Nanobody variants against PhoU

The target was PhoU, a phosphate-specific transport system accessory protein from Parvularcula. Its site lay on helices and combined small and hydrophobic residues with acidic side chains and an arginine.

Target sequence: MNQADGADRESRMPFGLLKSVAGRLDKVDIALATMGGLVEQQVADAIAAFERGDVLLAEEVRLRDTEVDRHERLIEREVVAILEDRRPGGESLRRAMTAIKLAAEMERVGDLSKNIAKRTTVLADLEDIDATRRVVPTVARMGRRALTQFGESLDSLFRGNAAAALAVREADDQIDDLYNSIFREILVSMGQYAAGVLMGTHLVFVAKNFERIGDHATNIAERVHYTLTGEELTEERPKTDTTSVTALSSV

Starting nanobody: ELQLVESGGGLVQAGGSLTVSCAASGSDFIAYFLGWSRQAPGKERELVAEIRSVGRTNYADTVKGRFTISRDNAKNTLYLQMNSLKPEDTAMYYCAASYFGDWSASNYQYWGQGTQVTVSG

Structure prediction before any mutation:
């Protein structure tokens, strides 16, 4: 179960196999890890701000999104430098492109967290309708499940663990089921009181943003699995998709 | 270039509590998996607890329910709250950091110098 003094195992950076351009790929790996940690914090703080009605924390989430964007731009800049190398190997090219795609998924999660923070501020100004407000803890709980799934997808990436990546994908249906349950609960509340319609609408959007975070976590896990195994996860598990906002934005 | 400095060790009675902390200097603290390891005299180093940026944690079975790892990313500080201390918890406690954490592996990239915790009783 434990552990030697750490001398004989190389760092297991996500792209350590790209050592032929190691200096720039080390910077890409570090930027990805930093970006992942920042986005995880953004999701956690967005959930806390939403559940507490904490407008000051919501504003901090919105402001810190610029740091997420900065790391995405850093990754893009370093990948361009790799591609401008006179003779990049095919493996280096594939891993550089994978890094860009992973950063894009993380940036989308950061954007969704910012949007939740914006709606938190709006919700804080609305009249408090008890029946609709009772949904808030359930939506926050959905958010924490989405955060867990996102964190697990990042773990699979940074540890290079294909089995962990597959497990993330297999767990995605629970968030969709939670969203459907919450959506029905909010609709019932909105039908009982006209003032609840506005609050309920914002709560549906918050819940949908959490569901989309889960989708991006799944996208990350699928990319990790493909990168490590060479096998696409080609069979759609039971998402009978109609017009999911997340699915539309992913393509 | 990440530097880690532990503090807060000391002597405590069995059944007591103690918090050790680890101050990190250097950039990109939020990127690290952080952990605490301990080494008692004559024993191998043991990973005690590990935490990611937002509080996903793992604990050794010997400390579950008694120890709590936490981090403050704004202050670049890692903490270990130790409750219900036993004489077998006596060890040098080391702060560790890595871009990758592998609970089954021993290879953290950066280590502090350690802080001594002694539990009498």
């Amino acid at each position: 179960m434990n552990q030697a003094d750490g001398a004989d195992r190389e760092s297991r950076m996500p792209f350590g196999l790209l050592k032929s351009v190691a200096g720039r790929l080390d910077k890409v790996d570090i930027a990805l890890a930093t970006m992942g940690g920042l986005v995880e914090q953004q999701v956690a703080d967005a959930i806390a701000a939403f559940e507490r009605g904490d407008v000051l924390l919501a504003e901090e989430v919105r402001l810190r999104d610029t740091e997420v964007d900065r790391h995405e731009r850093l990754i893009e800049r370093e990948v361009v430098a790799i591609l401008e190398d006179r003779r990049p190997g095919g493996e280096s090219l594939r891993r550089a492109m994978t890094a860009i795609k992973l950063a894009a998924e993380m940036e989308r999660v950061g954007d969704l967290s910012k949007n939740i923070a914006k709606r938190t501020t709006v919700l804080a100004d609305l009249e408090d309708i008890d029946a609709t407000r009772r949904v808030v803890p359930t939506v926050a709980r959905m958010g924490r499940r989405a955060l867990t799934q996102f964190g697990e997808s990042l773990d699979s990436l940074f540890r290079g663990n294909a089995a962990a990546a597959l497990a993330v994908r297999e767990a995605d249906d629970q968030i969709d089921d939670l969203y459907n349950s919450i959506f029905r609960e909010i609709l019932v509340s909105m039908g009982q009181y006209a003032a609840g319609v506005l609050m309920g609408t914002h709560l549906v959007f918050v819940a949908k943003n959490f569901e989309r975070i889960g989708d991006h976590a799944t996208n990350i896990a699928e990319r990790v699995h493909y990168t490590l195994t060479g096998e696409e996860l080609t069979e759609e598990r039971p998402k009978t998709d109609t017009t999911s906002v997340t699915a539309l934005s992913s393509v | 270039e990440l530097q880690l400095v532990e503090s807060g060790g000391g002597l405590v009675q069995a059944g007591g509590s103690l918090t050790v902390s680890c101050a990190a200097s250097g950039s990109d603290f939020i990127a690290y998996f952080l952990g605490w390891s301990r080494q008692a005299p004559g024993k191998e180093r043991e990973l005690v607890a590990e935490i990611r940026s937002v509080g996903r944690t793992n604990y050794a079975d010997t400390v579950k329910g008694r120890f709590t790892i936490s981090r403050d990313n704004a202050k670049n500080t890692l903490y270990l709250q130790m409750n219900s201390l036993k004489p077998e918890d006596t060890a040098m406690y080391y702060c560790a950091a890595s871009y990758f954490g592998d609970w089954s592996a021993s290879n953290y990239q950066y280590w502090g110098q350690g802080t001594q915790v002694t539990v009498s009783g």

All structures and outcomes here were computed, and none was tested by experiment. Numbering is sequential along each chain and follows no antibody scheme. Each round mutated the baseline, meaning the best nanobody so far.

Round 1. Isoleucine 30 to arginine, phenylalanine 33 to glutamate, serine 53 to threonine and arginine 56 to serine gave a far poorer predicted binder, with no reliable pose. Binder Ile30 had packed against target Gly37 and Leu38, and binder Arg56 had paired with target Asp155. Adding charge at the first contact and removing it from the second may both have hurt.

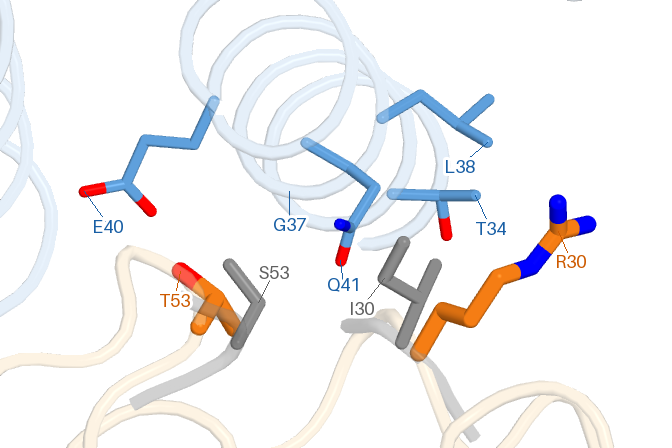
Serine 53 to threonine and isoleucine 30 to arginine, overlaid on the baseline pose near target Gly37, Leu38 and Glu40, with old side chains gray, new ones orange and target residues blue. Here and below, any dashes link polar atoms that lie close in one sampled model; a bond that most other predictions lack is treated as absent in the text.

Round 2. With arginine 52 to tyrosine and aspartate 102 to glutamate, the modelled interface deteriorated sharply. In CDR2, Arg52 had formed salt bridges to target Glu40 and Asp155, which neutral tyrosine could not replace. Binder Asp102 had no stable contact, making position 52 the likelier cause.

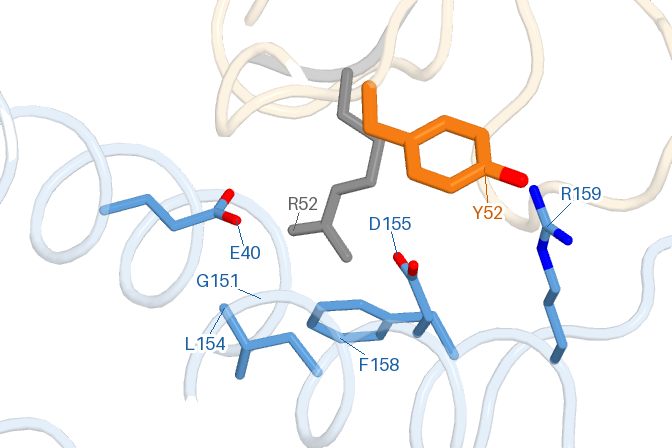
Arginine 52 to tyrosine, overlaid near target Glu40 and Asp155.

Round 3. Arginine 52 to glycine, asparagine 58 to lysine, glycine 101 to alanine and alanine 105 to valine greatly reduced predicted binding. Glycine removed the side chain bridging target Glu40 and Asp155. The other mutated residues had at most grazed target Arg159.

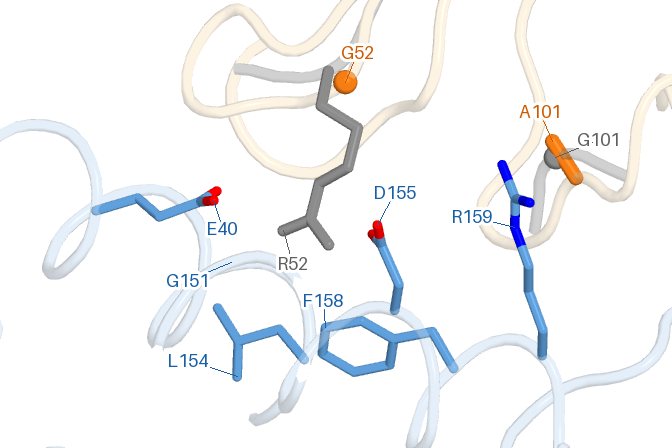
Arginine 52 to glycine and glycine 101 to alanine, overlaid near target Glu40, Asp155 and Arg159.

Round 4. Isoleucine 30 to valine with serine 104 to aspartate made a poorer predicted binder, whose placement was uncertain. The shorter valine may have fitted less closely against target Gly37 and Leu38, although the new charge at binder position 104, previously without steady contact, could also have mattered.

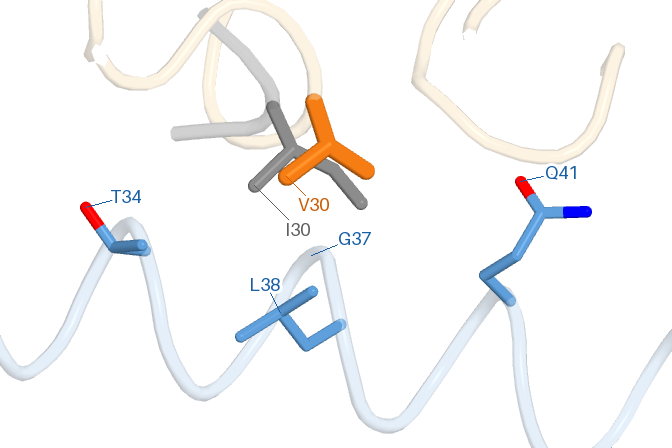
Isoleucine 30 to valine beside target Gly37 and Leu38.

Round 5. After isoleucine 30 to leucine, phenylalanine 33 to methionine, arginine 52 to glutamine and serine 106 to threonine, predicted binding was much reduced. Glutamine offered hydrogen bonds but no charge to target Glu40 and Asp155, and methionine lacked the ring that had rested on target Arg159.

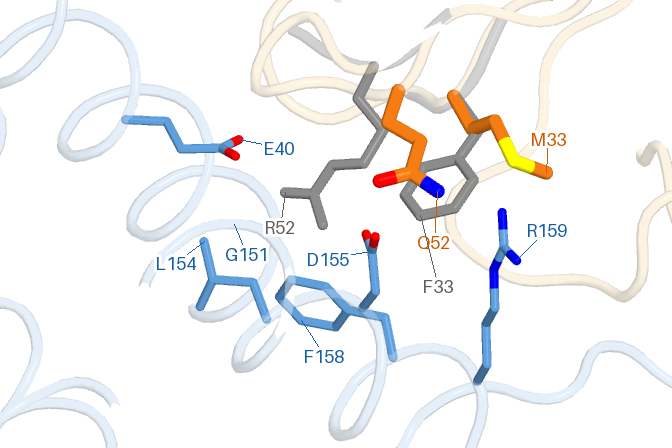
Arginine 52 to glutamine and phenylalanine 33 to methionine, overlaid near target Glu40, Asp155 and Arg159.

Round 6. Alanine 31 to arginine, phenylalanine 33 to tyrosine, arginine 56 to leucine and phenylalanine 100 to tyrosine produced a much poorer predicted binder. Leucine could not keep the salt bridge to target Asp155. Binder Ala31 had sat against target Ala33 and Thr34, where arginine probably lacked room.

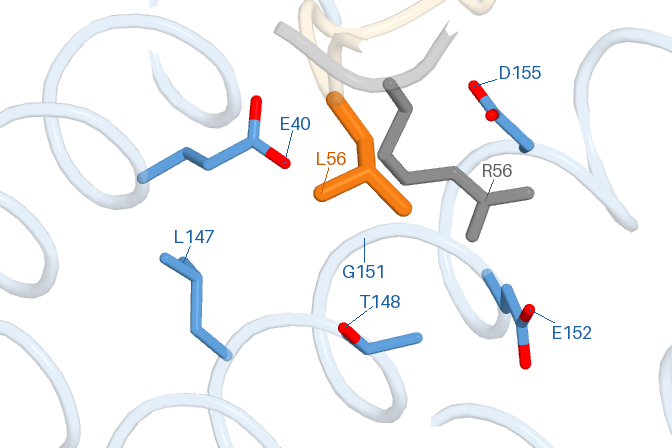
Arginine 56 to leucine beside target Gly151, Glu152 and Asp155.

Round 7. Arginine 52 to tyrosine, now with glycine 101 to asparagine, strongly reduced predicted binding. Binder Gly101 had only brushed target Arg159. The similar result in round 2 pointed to the shared loss of salt bridges to target Glu40 and Asp155.

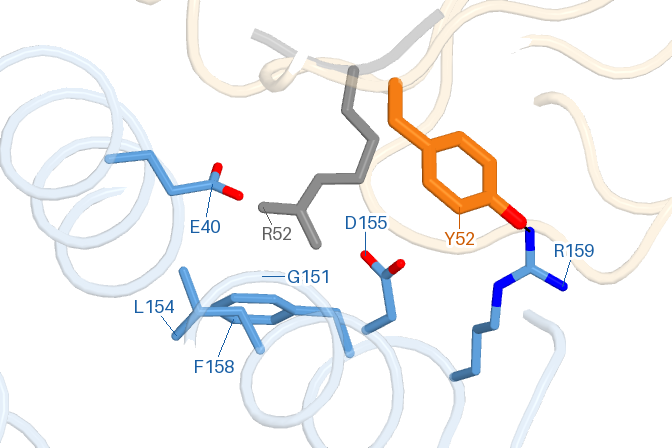
Arginine 52 to tyrosine beside target Glu40, Asp155 and Phe158.

Round 8. With alanine 31 to asparagine, phenylalanine 33 to glutamine, tyrosine 99 to methionine and serine 106 to alanine, the modelled interface deteriorated. Polar amides may have been poor substitutes for the packing against target Ala33, Thr34 and Arg159. No dependable pose showed whether methionine kept tyrosine's contact with target Ile30.

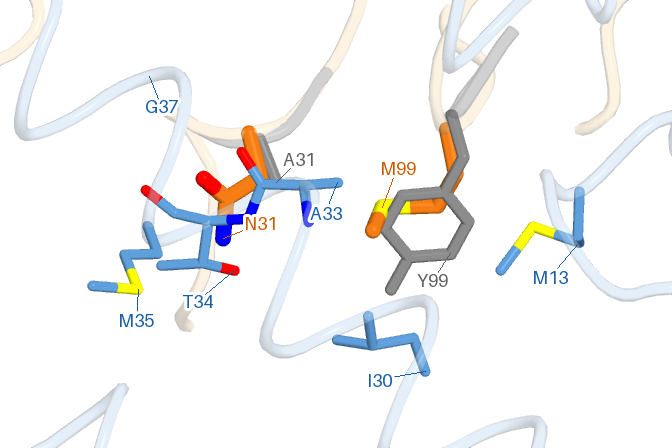
Tyrosine 99 to methionine and alanine 31 to asparagine, overlaid near target Ile30, Ala33 and Thr34.

Round 9. Alanine 31 to lysine, serine 53 to histidine, valine 54 to arginine and serine 106 to threonine left predicted binding far lower. Binder Ser53 had hydrogen-bonded to target Glu40, and binder Val54 had lain against target Glu40 and Gln41. The larger side chains plausibly crowded this helix, despite bringing positive charge near an acid.

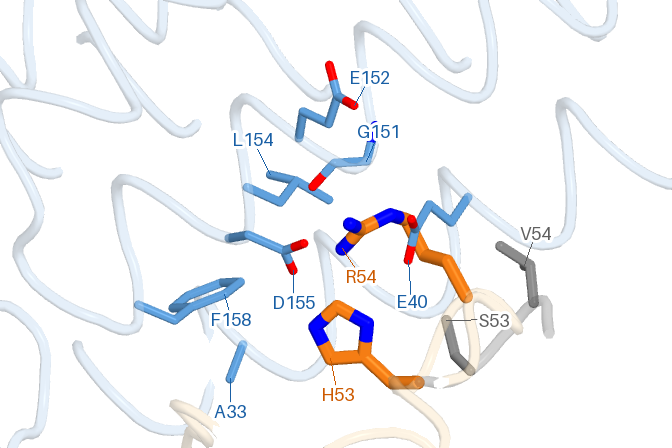
Valine 54 to arginine and serine 53 to histidine, overlaid near target Glu40 and Asp155.

Round 10. Serine 53 to phenylalanine, tyrosine 99 to leucine, alanine 105 to tryptophan and asparagine 107 to serine gave a better predicted binder, which replaced the starting design as baseline. In a shifted pose, Phe53 traded serine's hydrogen bond for packing on target Gly36, Gly37 and Glu40. Binder Leu99 kept the contact with target Ile30, the tryptophan made no lasting contact, and the new serine grazed target Arg12. Binder Ile30 and Phe100 also reached target Thr34 and Leu17, respectively.

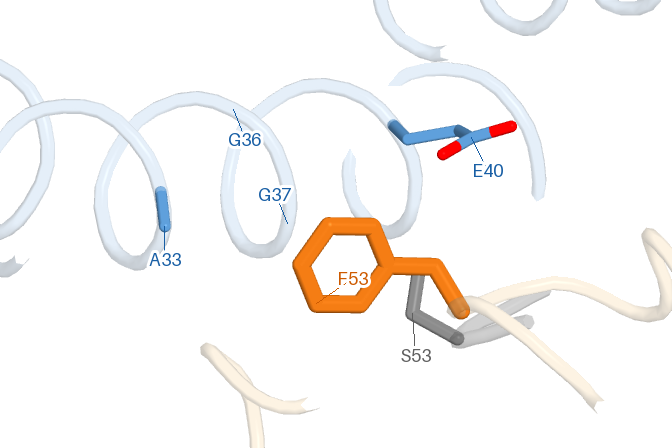
Serine 53 to phenylalanine beside target Gly36, Gly37 and Glu40.

Round 11. Reverting phenylalanine 53 to serine and serine 107 to asparagine improved the modelled interface and set the next baseline. Ser53 only skimmed target Gly37 and Glu40, and the contacts with target Arg12 and Leu17 disappeared, but binder Leu99 spread onto target Asp29 and Ala33. Only Leu99 and Trp105 now differed from the start, so that pair accounted for the net gain.

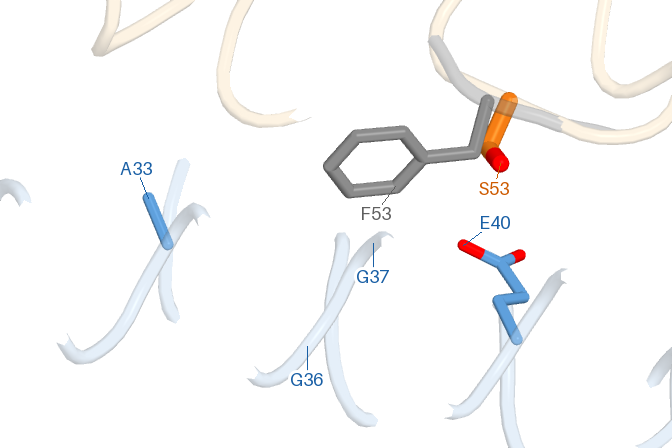
Phenylalanine 53 to serine beside target Gly37 and Glu40.

Round 12. Aspartate 28 to leucine, alanine 31 to isoleucine, leucine 99 to isoleucine and glutamine 109 to leucine reduced predicted binding severely. Binder Asp28 had touched target Ile30 and hydrogen-bonded to target Thr34, a bond unavailable to a leucine side chain. The isoleucines, branched close to the backbone, may also have fitted badly around target Ala33.

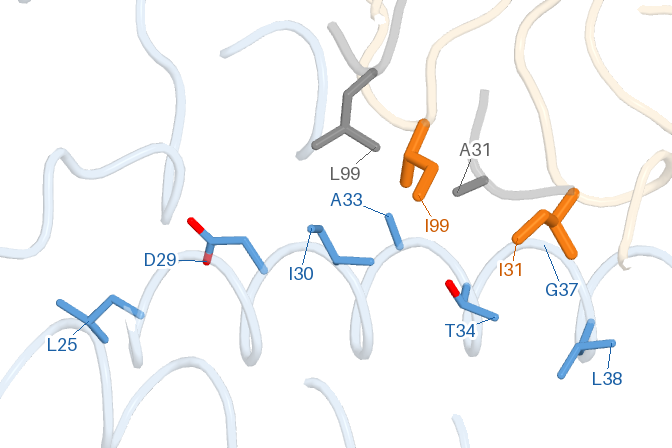
Leucine 99 to isoleucine and alanine 31 to isoleucine beside target Asp29, Ile30, Ala33 and Thr34.

Round 13. With serine 53 to arginine and glycine 101 to serine, predicted binding was improved, and both were carried forward. Arg53 lay along target Gly37 and formed salt bridges to target Glu40 and Asp155, a likely source of the gain. Binder position 101 lost its backbone hydrogen bond to target Phe158, and the pose moved. Binder Leu99 and Phe100 took over from binder Phe33 in packing on target Phe158 and Arg159, while binder Asp102 replaced binder Glu50 as that arginine's salt-bridge partner.

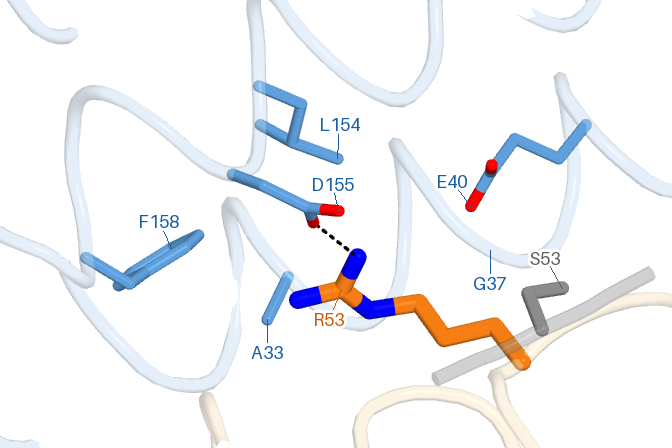
Serine 53 to arginine beside target Gly37, Glu40 and Asp155.

Round 14. Aspartate 28 to tyrosine and leucine 99 to valine yielded a far poorer predicted binder. Tyr28 exchanged the hydrogen bond to target Thr34 for one to target Arg70 and reached target His71, while Val99 met target Ala33 instead of Phe158. Despite new contacts with target Gln41 and Ala44, the shifted pose cost binder Ile30 and Ala31 packing on target Ala33, Thr34 and Gly37, which probably mattered more.

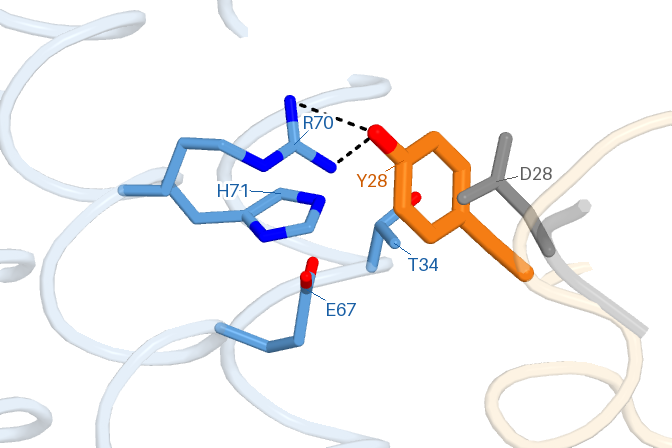
Aspartate 28 to tyrosine near target Thr34, Arg70 and His71, with the old binder overlaid on the new pose.

Round 15. Following aspartate 28 to isoleucine and arginine 53 to lysine, the modelled interface deteriorated greatly, leaving no trustworthy pose. Lysine kept the charge but perhaps could not span target Glu40 and Asp155 as arginine's broad guanidinium group had. Losing the hydrogen bond to target Thr34 was an equally plausible cause.

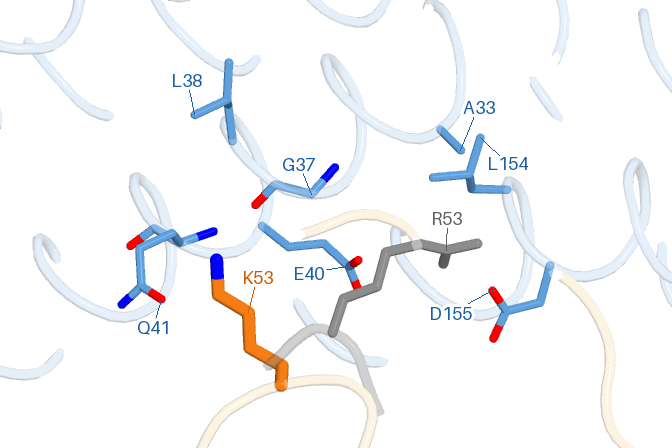
Arginine 53 to lysine, overlaid near target Glu40 and Asp155.

Round 16. Alanine 31 to threonine and phenylalanine 100 to methionine made a much poorer predicted binder. Threonine may have been too bulky against target Ala33 and Thr34, and flexible methionine lacked the flat ring that had met target Phe158 and Arg159.

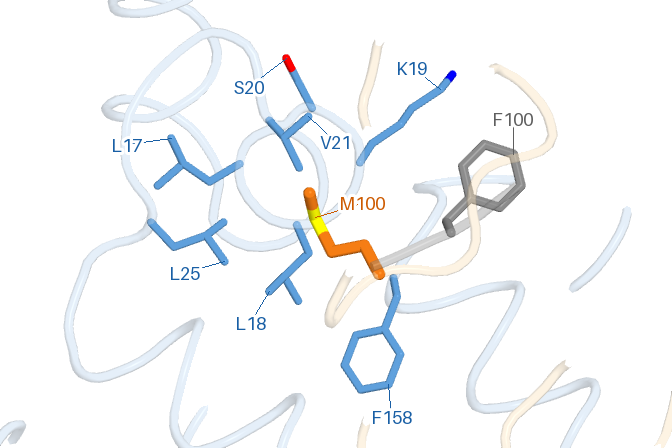
Phenylalanine 100 to methionine with target Leu17, Val21 and Phe158.

The best design came from round 13. It carried Arg53, Leu99, Ser101 and Trp105, and was a far better predicted binder than the start, with a confidently modelled interface.

Final nanobody: ELQLVESGGGLVQAGGSLTVSCAASGSDFIAYFLGWSRQAPGKERELVAEIRRVGRTNYADTVKGRFTISRDNAKNTLYLQMNSLKPEDTAMYYCAASLFSDWSWSNYQYWGQGTQVTVSG

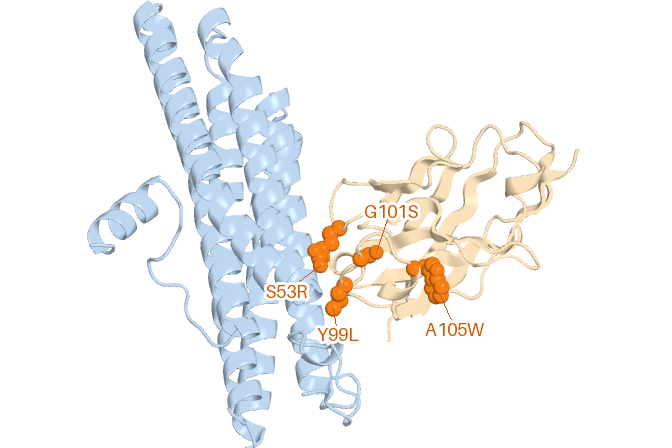
The final complex, with the target pale blue, the binder pale orange and side chains differing from the start as orange spheres.

The predictions favored arginines at binder positions 52 and 53, both paired with target Asp155 and the latter also with target Glu40, where binder Val54 added compact packing. In CDR1 they favored a hydrogen-bonding Asp28, a hydrophobic Ile30 and a small Ala31 against the helix around target Thr34. In CDR3 they favored Leu99 and aromatic Phe100 on target Phe158, with binder Asp102 countering target Arg159. Binder Ser101 and Trp105 were retained, though contacts explained no benefit from either.

The changes to avoid, by these predictions, were removing the charge at binder position 52, enlarging position 31, replacing the isoleucine at 30 or the phenylalanine at 100, and putting a bulky hydrophobic residue at 28. Because mutations always came in groups, each single-position preference remained an inference.